Swaps in a minibinder against SUI1 homolog 2

The target is protein translation factor SUI1 homolog 2, from rosids.

Target sequence: MSDLEVQVPTAFDPFADANAEDSGAGTKEYVHIRVQQRNGRKSLTTVQGLKKEYSYSKILKDLKKEFCCNGTVVQDSELGQVIQLQGDQRKNVSTFLVQAGLVKKDNIKIHGF

Starting binder sequence: SDEEDDLYDYLGDRYGEQGLPVAEYDRQLRELRRMYRRERSPRLRRIIRKFIRRARRLRREAA

Co-folded model of the target and the binder:
């Protein structure tokens, strides 16, 4: 069964675990922003995990306009639709997604490379 | 508009690259400034200006 456990109500300090947090409390969807080096010359920023009901092409169009860069939406067999942007756009994308109300800041994970 | 979108795509393809040598950005800036002087549409001029500002910043970072 997916759920937590039997908790002893007030043994000694059962509340010490009360601040333990949502491991297994529910599935939390993150937007992952990564940068990777291609051929040792160019960087590429990927954005993965946006809500499926969003129009990725419309979001990409806005990102390209805002950052003055190229980009594309690709289909990945494991991750679904992924936005790719030319360059290291990690900071720019995270700021844009939060300001546009598309993703909460707490739901963004930025990965280095 | 479709015209503005087409310009963004065109400029992004030609001038969107990062990490180029200073000399390459100097060439791009000359081309972009020439385009800016010839363009009469205020909306399209604003787009070209965005790419000029970006290329100037990238040039500074490359120096």

All structures and effects on binding described here are computed, not measured.

Trial 1. The starting binder is the first template, meaning the best design so far. What does D9G/D13Y in its first helix do? Prediction: The pair is predicted to diminish binding greatly. In the template, binder D9 forms a salt bridge with target K64, and binder D13 hydrogen-bonds to target N70. The variant cannot be placed reliably on the target, so its contacts are unknown. Glycine cannot form that bridge and tends to loosen helices, which may contribute. The template stays.

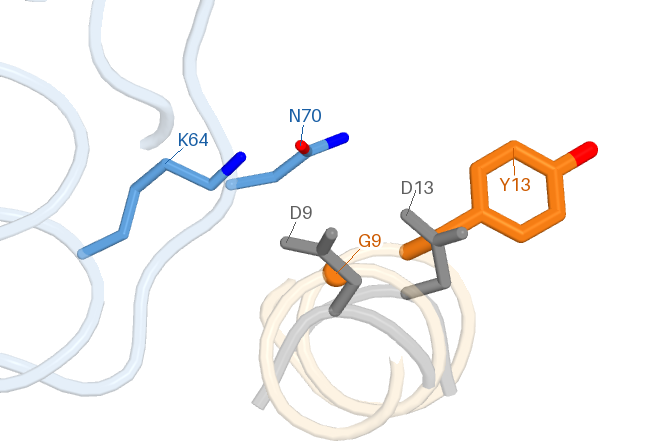
D9G and D13Y are shown with old side chains in gray, new ones in orange, and target K64 and N70 in blue. Dashes in these pictures mark polar contacts in a single prediction; a bond that most other predictions lack is treated as absent in the text.

Trial 2. How does D9Y/Q18S compare with the template? Prediction: It is predicted to impair binding severely and is dropped. Binder D9 pairs with target K64 before the swaps, while binder Q18, in a loop, rests against target G87. No dependable arrangement emerges afterward. As in trial 1, the acid facing K64 is gone, a plausible shared cause that neither trial isolates.

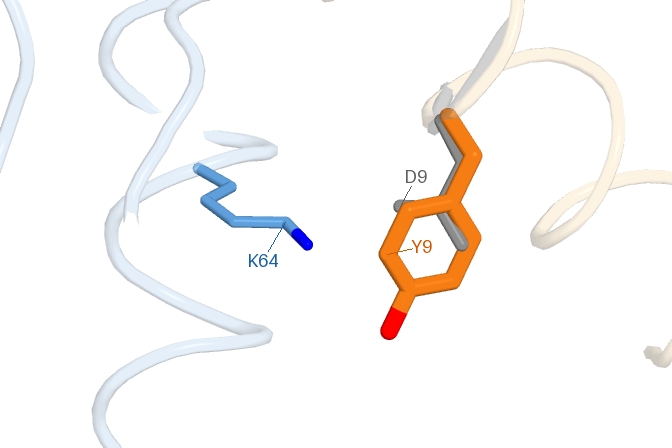
D9Y is overlaid on the template's pose beside target K64.

Trial 3. What follows from D5H/K50R? Prediction: These swaps are predicted to diminish binding, so the template stands. Binder D5 forms salt bridges with target K61 and K65. Binder K50, in the third helix, hydrogen-bonds to the backbone of target K65 and lies against target C68. The variant's placement is uncertain. Arginine preserves the positive charge at 50, but histidine gives up the negative charge at 5 that probably suits those lysines.

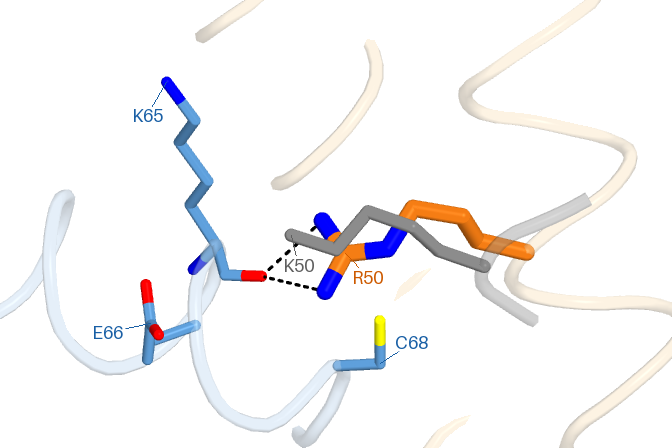
K50R appears with target K65, E66 and C68.

Trial 4. What is the effect of G12N/K50Y? Prediction: Together they are predicted to impair binding sharply, and neither is kept. Binder G12, in the first helix, only grazes target N70 and Q86, while binder K50 reaches the backbone of target K65. The variant has no trustworthy bound structure, so crowding at 12 and loss of the flexible lysine at 50 remain guesses.

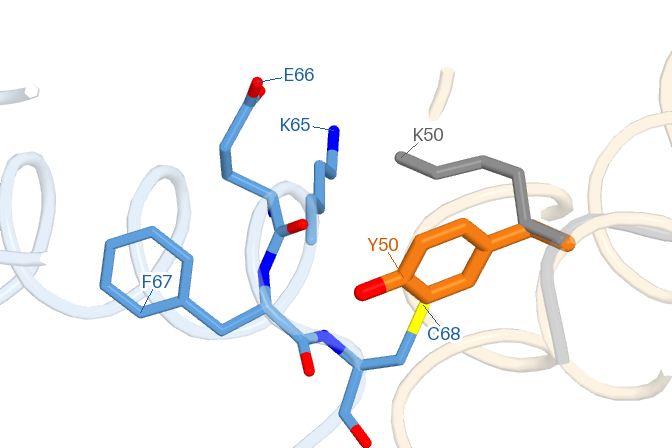
K50Y is overlaid on the template's pose near target K65, E66, F67 and C68.

Trial 5. How does the binder fare with D13E/R54N? Prediction: This pair is predicted to improve binding and becomes the template. The hydrogen bond from binder D13 to target N70 fades to a faint contact with E13. In the third helix, binder R54 hydrogen-bonds to the backbone of target F67 and C68, whereas N54 simply sits against C68. Elsewhere, binder Q18 gains a hydrogen bond to the backbone of target D88, and the backbone of binder A62 gains one to target R41. The benefit may therefore come from the binder settling differently.

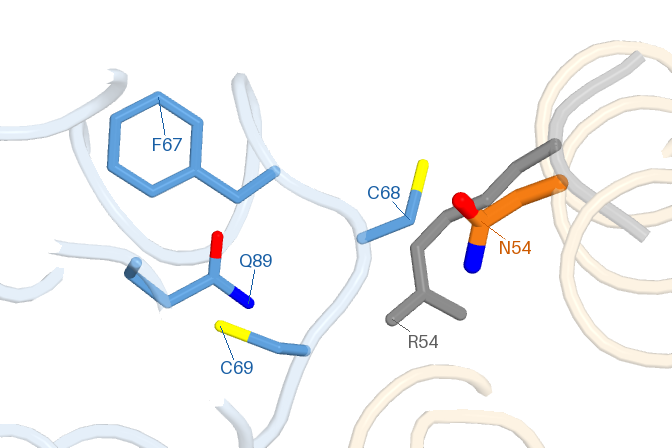
R54N is shown among target F67, C68, C69 and Q89.

Trial 6. What happens with E17W/Q18W in the loop? Prediction: The tryptophans are predicted to diminish binding and are not retained. Binder W17 lies against target K42, L44 and Q86, and binder W18 against target G87 and Q89. However, hydrogen bonds disappear between the binder's E17 backbone and target Q86, binder Q18 and target D88, and binder A62 and target R41. Aromatic bulk seems a poor replacement for polar contacts here.

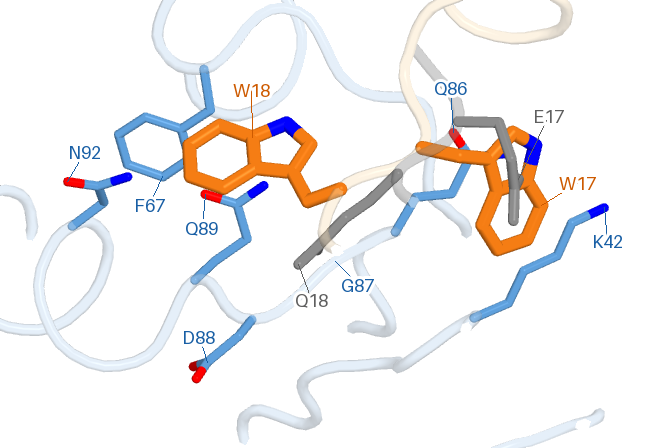
E17W and Q18W appear with target residues including K42, Q86, G87, D88 and Q89.

Trial 7. What does Q28H/R38A in the second helix do? Prediction: It is predicted to boost binding, and both swaps carry forward. Neither binder position has a lasting contact with the target before or after, so the contacts do not explain the gain.

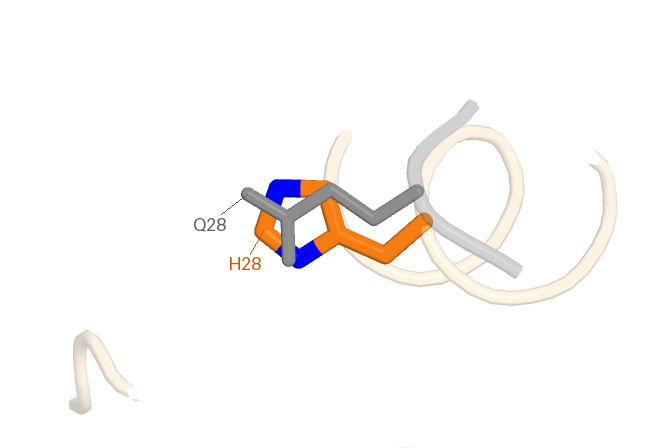
Q28H is shown with no target residue near enough to draw.

Trial 8. How does F51V/N54L in the third helix perform? Prediction: The combination is predicted to impair binding greatly, leaving the template in place. Binder F51 and N54 both lean on target C68 beforehand, and the variant cannot be positioned with confidence. Valine may be too small to replace the aromatic ring, and leucine lacks asparagine's polar amide. Either could matter.

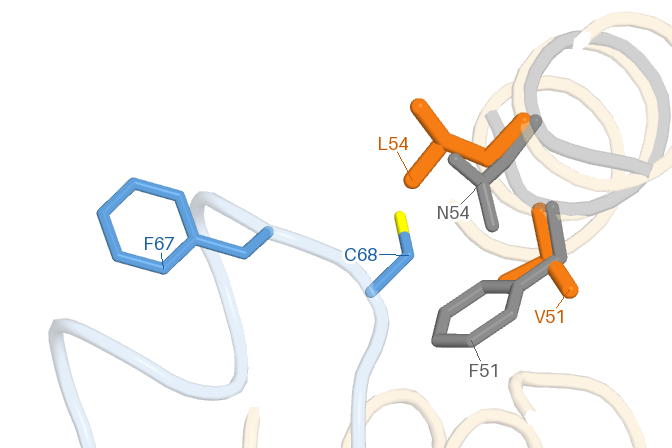
F51V and N54L are overlaid on the template's pose beside target F67 and C68.

Trial 9. What comes of D5W/A62Y, near opposite ends of the binder? Prediction: These swaps are predicted to impair binding and are set aside. Binder W5 still touches target K61 and K65 but cannot form aspartate's salt bridges. Binder A62 only brushes target R41 in this template, while Y62 hydrogen-bonds to it through the backbone. The lost charge pairing may outweigh that bond, consistent with trial 3.

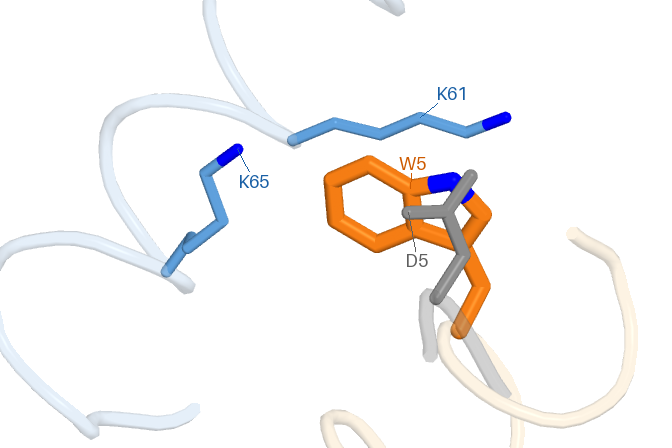
D5W is shown beside target K61 and K65.

Trial 10. What is the result of E17G/Q18D? Prediction: The pair is predicted to boost binding and joins the template. Binder E17 contacts target K42 and hydrogen-bonds to target Q86, whereas G17 keeps only a glancing contact with Q86. Binder D18 stays against target G87, adds contact with K42, and hydrogen-bonds to the backbone of target S43 instead of D88. A short acid plausibly suits this spot, with a backbone partner and a positive lysine nearby, though this trial cannot divide the credit.

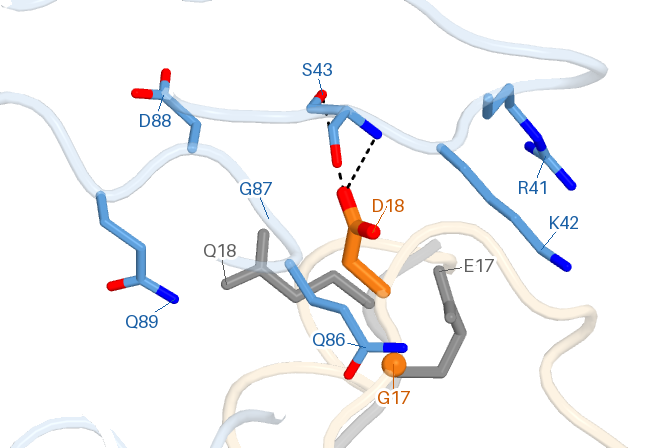
E17G and Q18D appear with target residues including K42, S43, Q86, G87 and D88.

Trial 11. How does E13R/N54I affect the design? Prediction: It is predicted to diminish binding, and the template holds. Binder R13 makes fuller contact with target N70 than E13 does. Binder I54 remains against target C68 but loses the hydrogen bond that N54 makes to its backbone in the current template. That loss could be responsible, as could added positive charge near a lysine-rich stretch of the target.

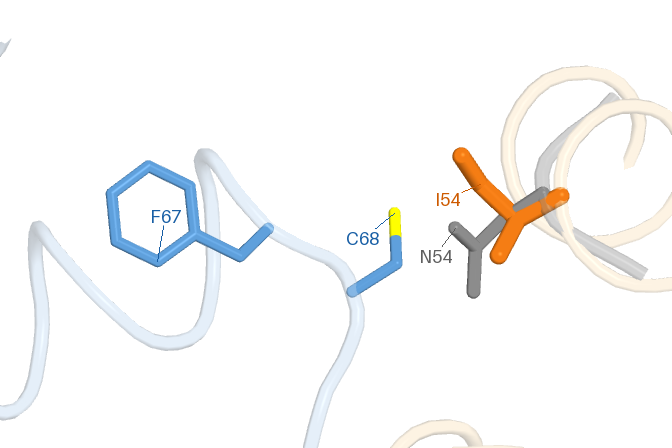
N54I is shown next to target F67 and C68.

Trial 12. What does G19F/N54R bring? Prediction: These swaps are predicted to diminish binding sharply and are discarded. In the loop, binder G19 skims target R41 and K42, while F19 presses against target R41 and S43. Binder D18 meanwhile loses its K42 contact and its bond to the S43 backbone, suggesting that the ring displaces it. Binder R54 still touches target C68 but bonds to the backbone of target F67 instead, and may share the blame.

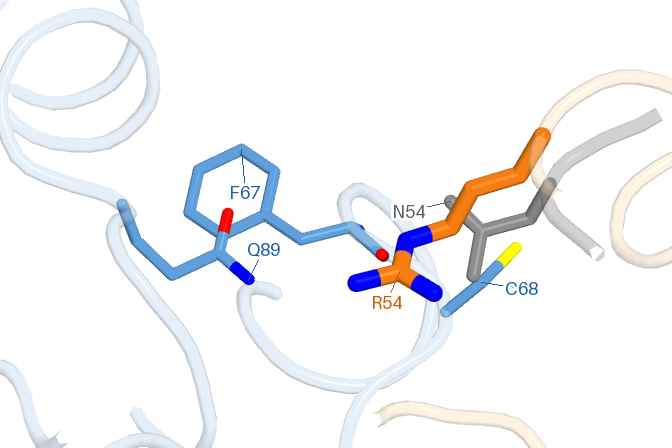
N54R appears with target F67, C68 and Q89.

Trial 13. Where does D18Q/R43A leave the binder? Prediction: The pair is predicted to impair binding severely, so the template remains. Binder Q18 returns to the backbone of target D88, giving up the contacts of D18 with target K42 and S43. Binder position 43 makes no persistent target contact as either residue. This points toward D18, although trial 7 shows that swaps away from the interface can matter too.

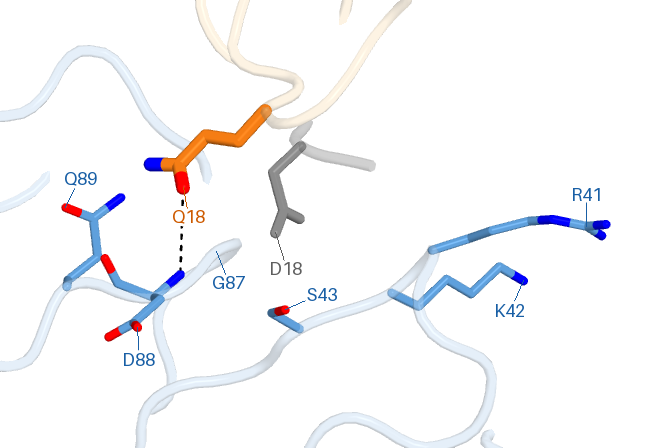
D18Q is shown with target residues including K42, S43, G87 and D88.

Trial 14. What happens when D9E/D18E lengthens both acids by a carbon? Prediction: The change is predicted to diminish binding greatly and is not adopted. Binder E9 preserves the salt bridge to target K64. Binder E18 keeps its contact with target G87 and its bond to the backbone of target S43, and adds a bond to that serine's side chain, but no longer lies against target K42. The contacts explain so large a drop only in part. Side-chain length may matter at either position.

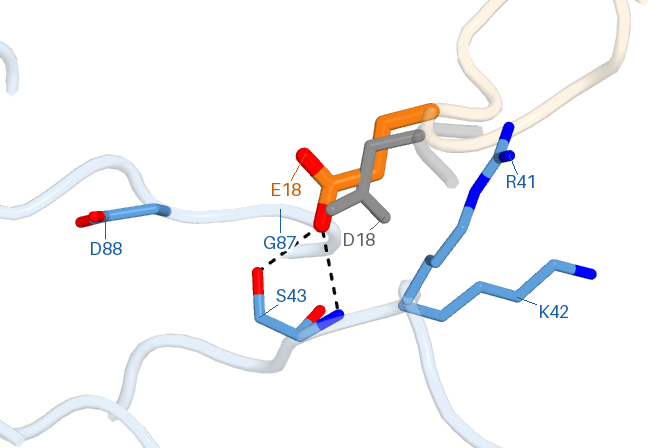
D18E appears among target R41, K42, S43, G87 and D88.

Trial 15. How does G17E/M35L compare? Prediction: It is predicted to leave binding essentially unchanged, and the template is kept. Binder G17 hardly reaches target Q86, whereas E17 forms a salt bridge with target K42. Binder position 35, in the second helix, has no stable target contact either way. The bridge may only repay the cost of taking charged groups out of water. The result also suggests that Q18D, more than E17G, drives the gain in trial 10.

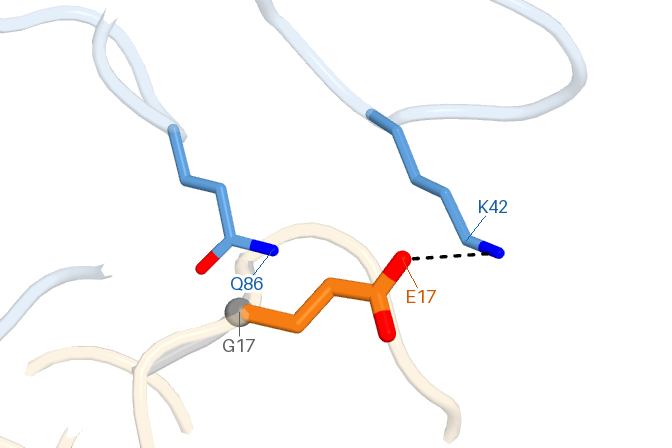
G17E is shown beside target K42 and Q86.

Trial 16. What is the effect of G12W/G19F? Prediction: Together these swaps are predicted to impair binding drastically, and neither carries forward. Binder G12 lightly contacts target C69, N70 and Q86, and binder G19 does the same with target R41 and K42. No reliable complex emerges for the variant. Alongside trials 4 and 12, this suggests little room for side chains at these sites, or a need for glycine's backbone flexibility.

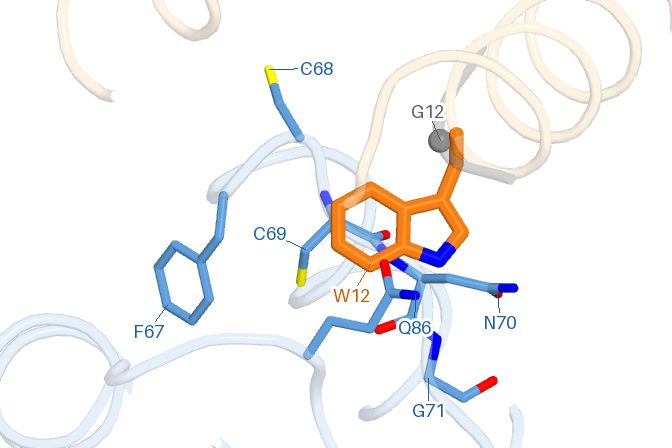
G12W is overlaid on the template's pose near target residues including C69, N70 and Q86.

Trial 17. What does R53E/N54R in the third helix do? Prediction: It is predicted to diminish binding, so the template is unchanged. Binder position 53 has no sustained target contact before or after. Binder R54 keeps the contacts of N54 with target C68 and adds a hydrogen bond to the backbone of target F67, so lost contacts are not the explanation. Holding a long, flexible arginine still may be costly, or the charge reversal at 53 may act indirectly.

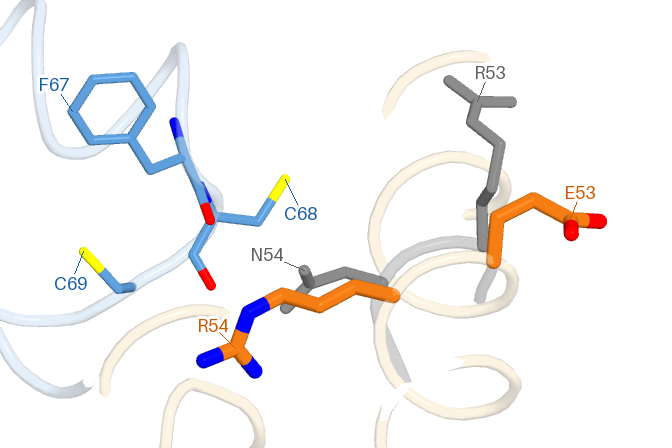
R53E and N54R appear with target F67, C68 and C69.

The best design overall comes from trial 10 and carries D13E/E17G/Q18D/Q28H/R38A/R54N. These swaps together are predicted to improve binding greatly over the start, and the interface is modelled with confidence.

Final binder sequence: SDEEDDLYDYLGERYGGDGLPVAEYDRHLRELRRMYRAERSPRLRRIIRKFIRNARRLRREAA

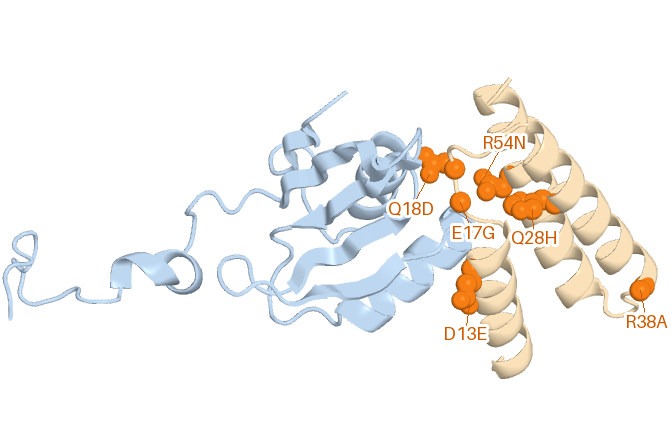
The whole final complex shows the target in pale blue, the binder in pale orange, and side chains that differ from the start as orange spheres.

Against this target, the predictions favor an acidic first helix facing the target's lysines: binder D5 pairs with target K61 and K65, binder D9 pairs with target K64, and the ring of binder Y8 rests on K65. In the loop, they favor a short acid, binder D18, which lies against target K42 and G87 and bonds to the backbone of target S43. Binder position 17 appears to accept glycine or glutamate. Around target C68, they favor the binder's aromatic F51, flanked by K50 and the small, polar N54, which bond to the target backbone at K65 and C68 respectively.

The predictions disfavor variants that remove the acids at binder positions 5 and 9, replace the glycines at 12 and 19, lengthen D18, replace K50 or F51, or put leucine, isoleucine or arginine at 54. Because every swap comes with a partner, each of these preferences is an inference. Overall, the predictions favor matched charges and compact polar side chains that reach the target's backbone over added bulk.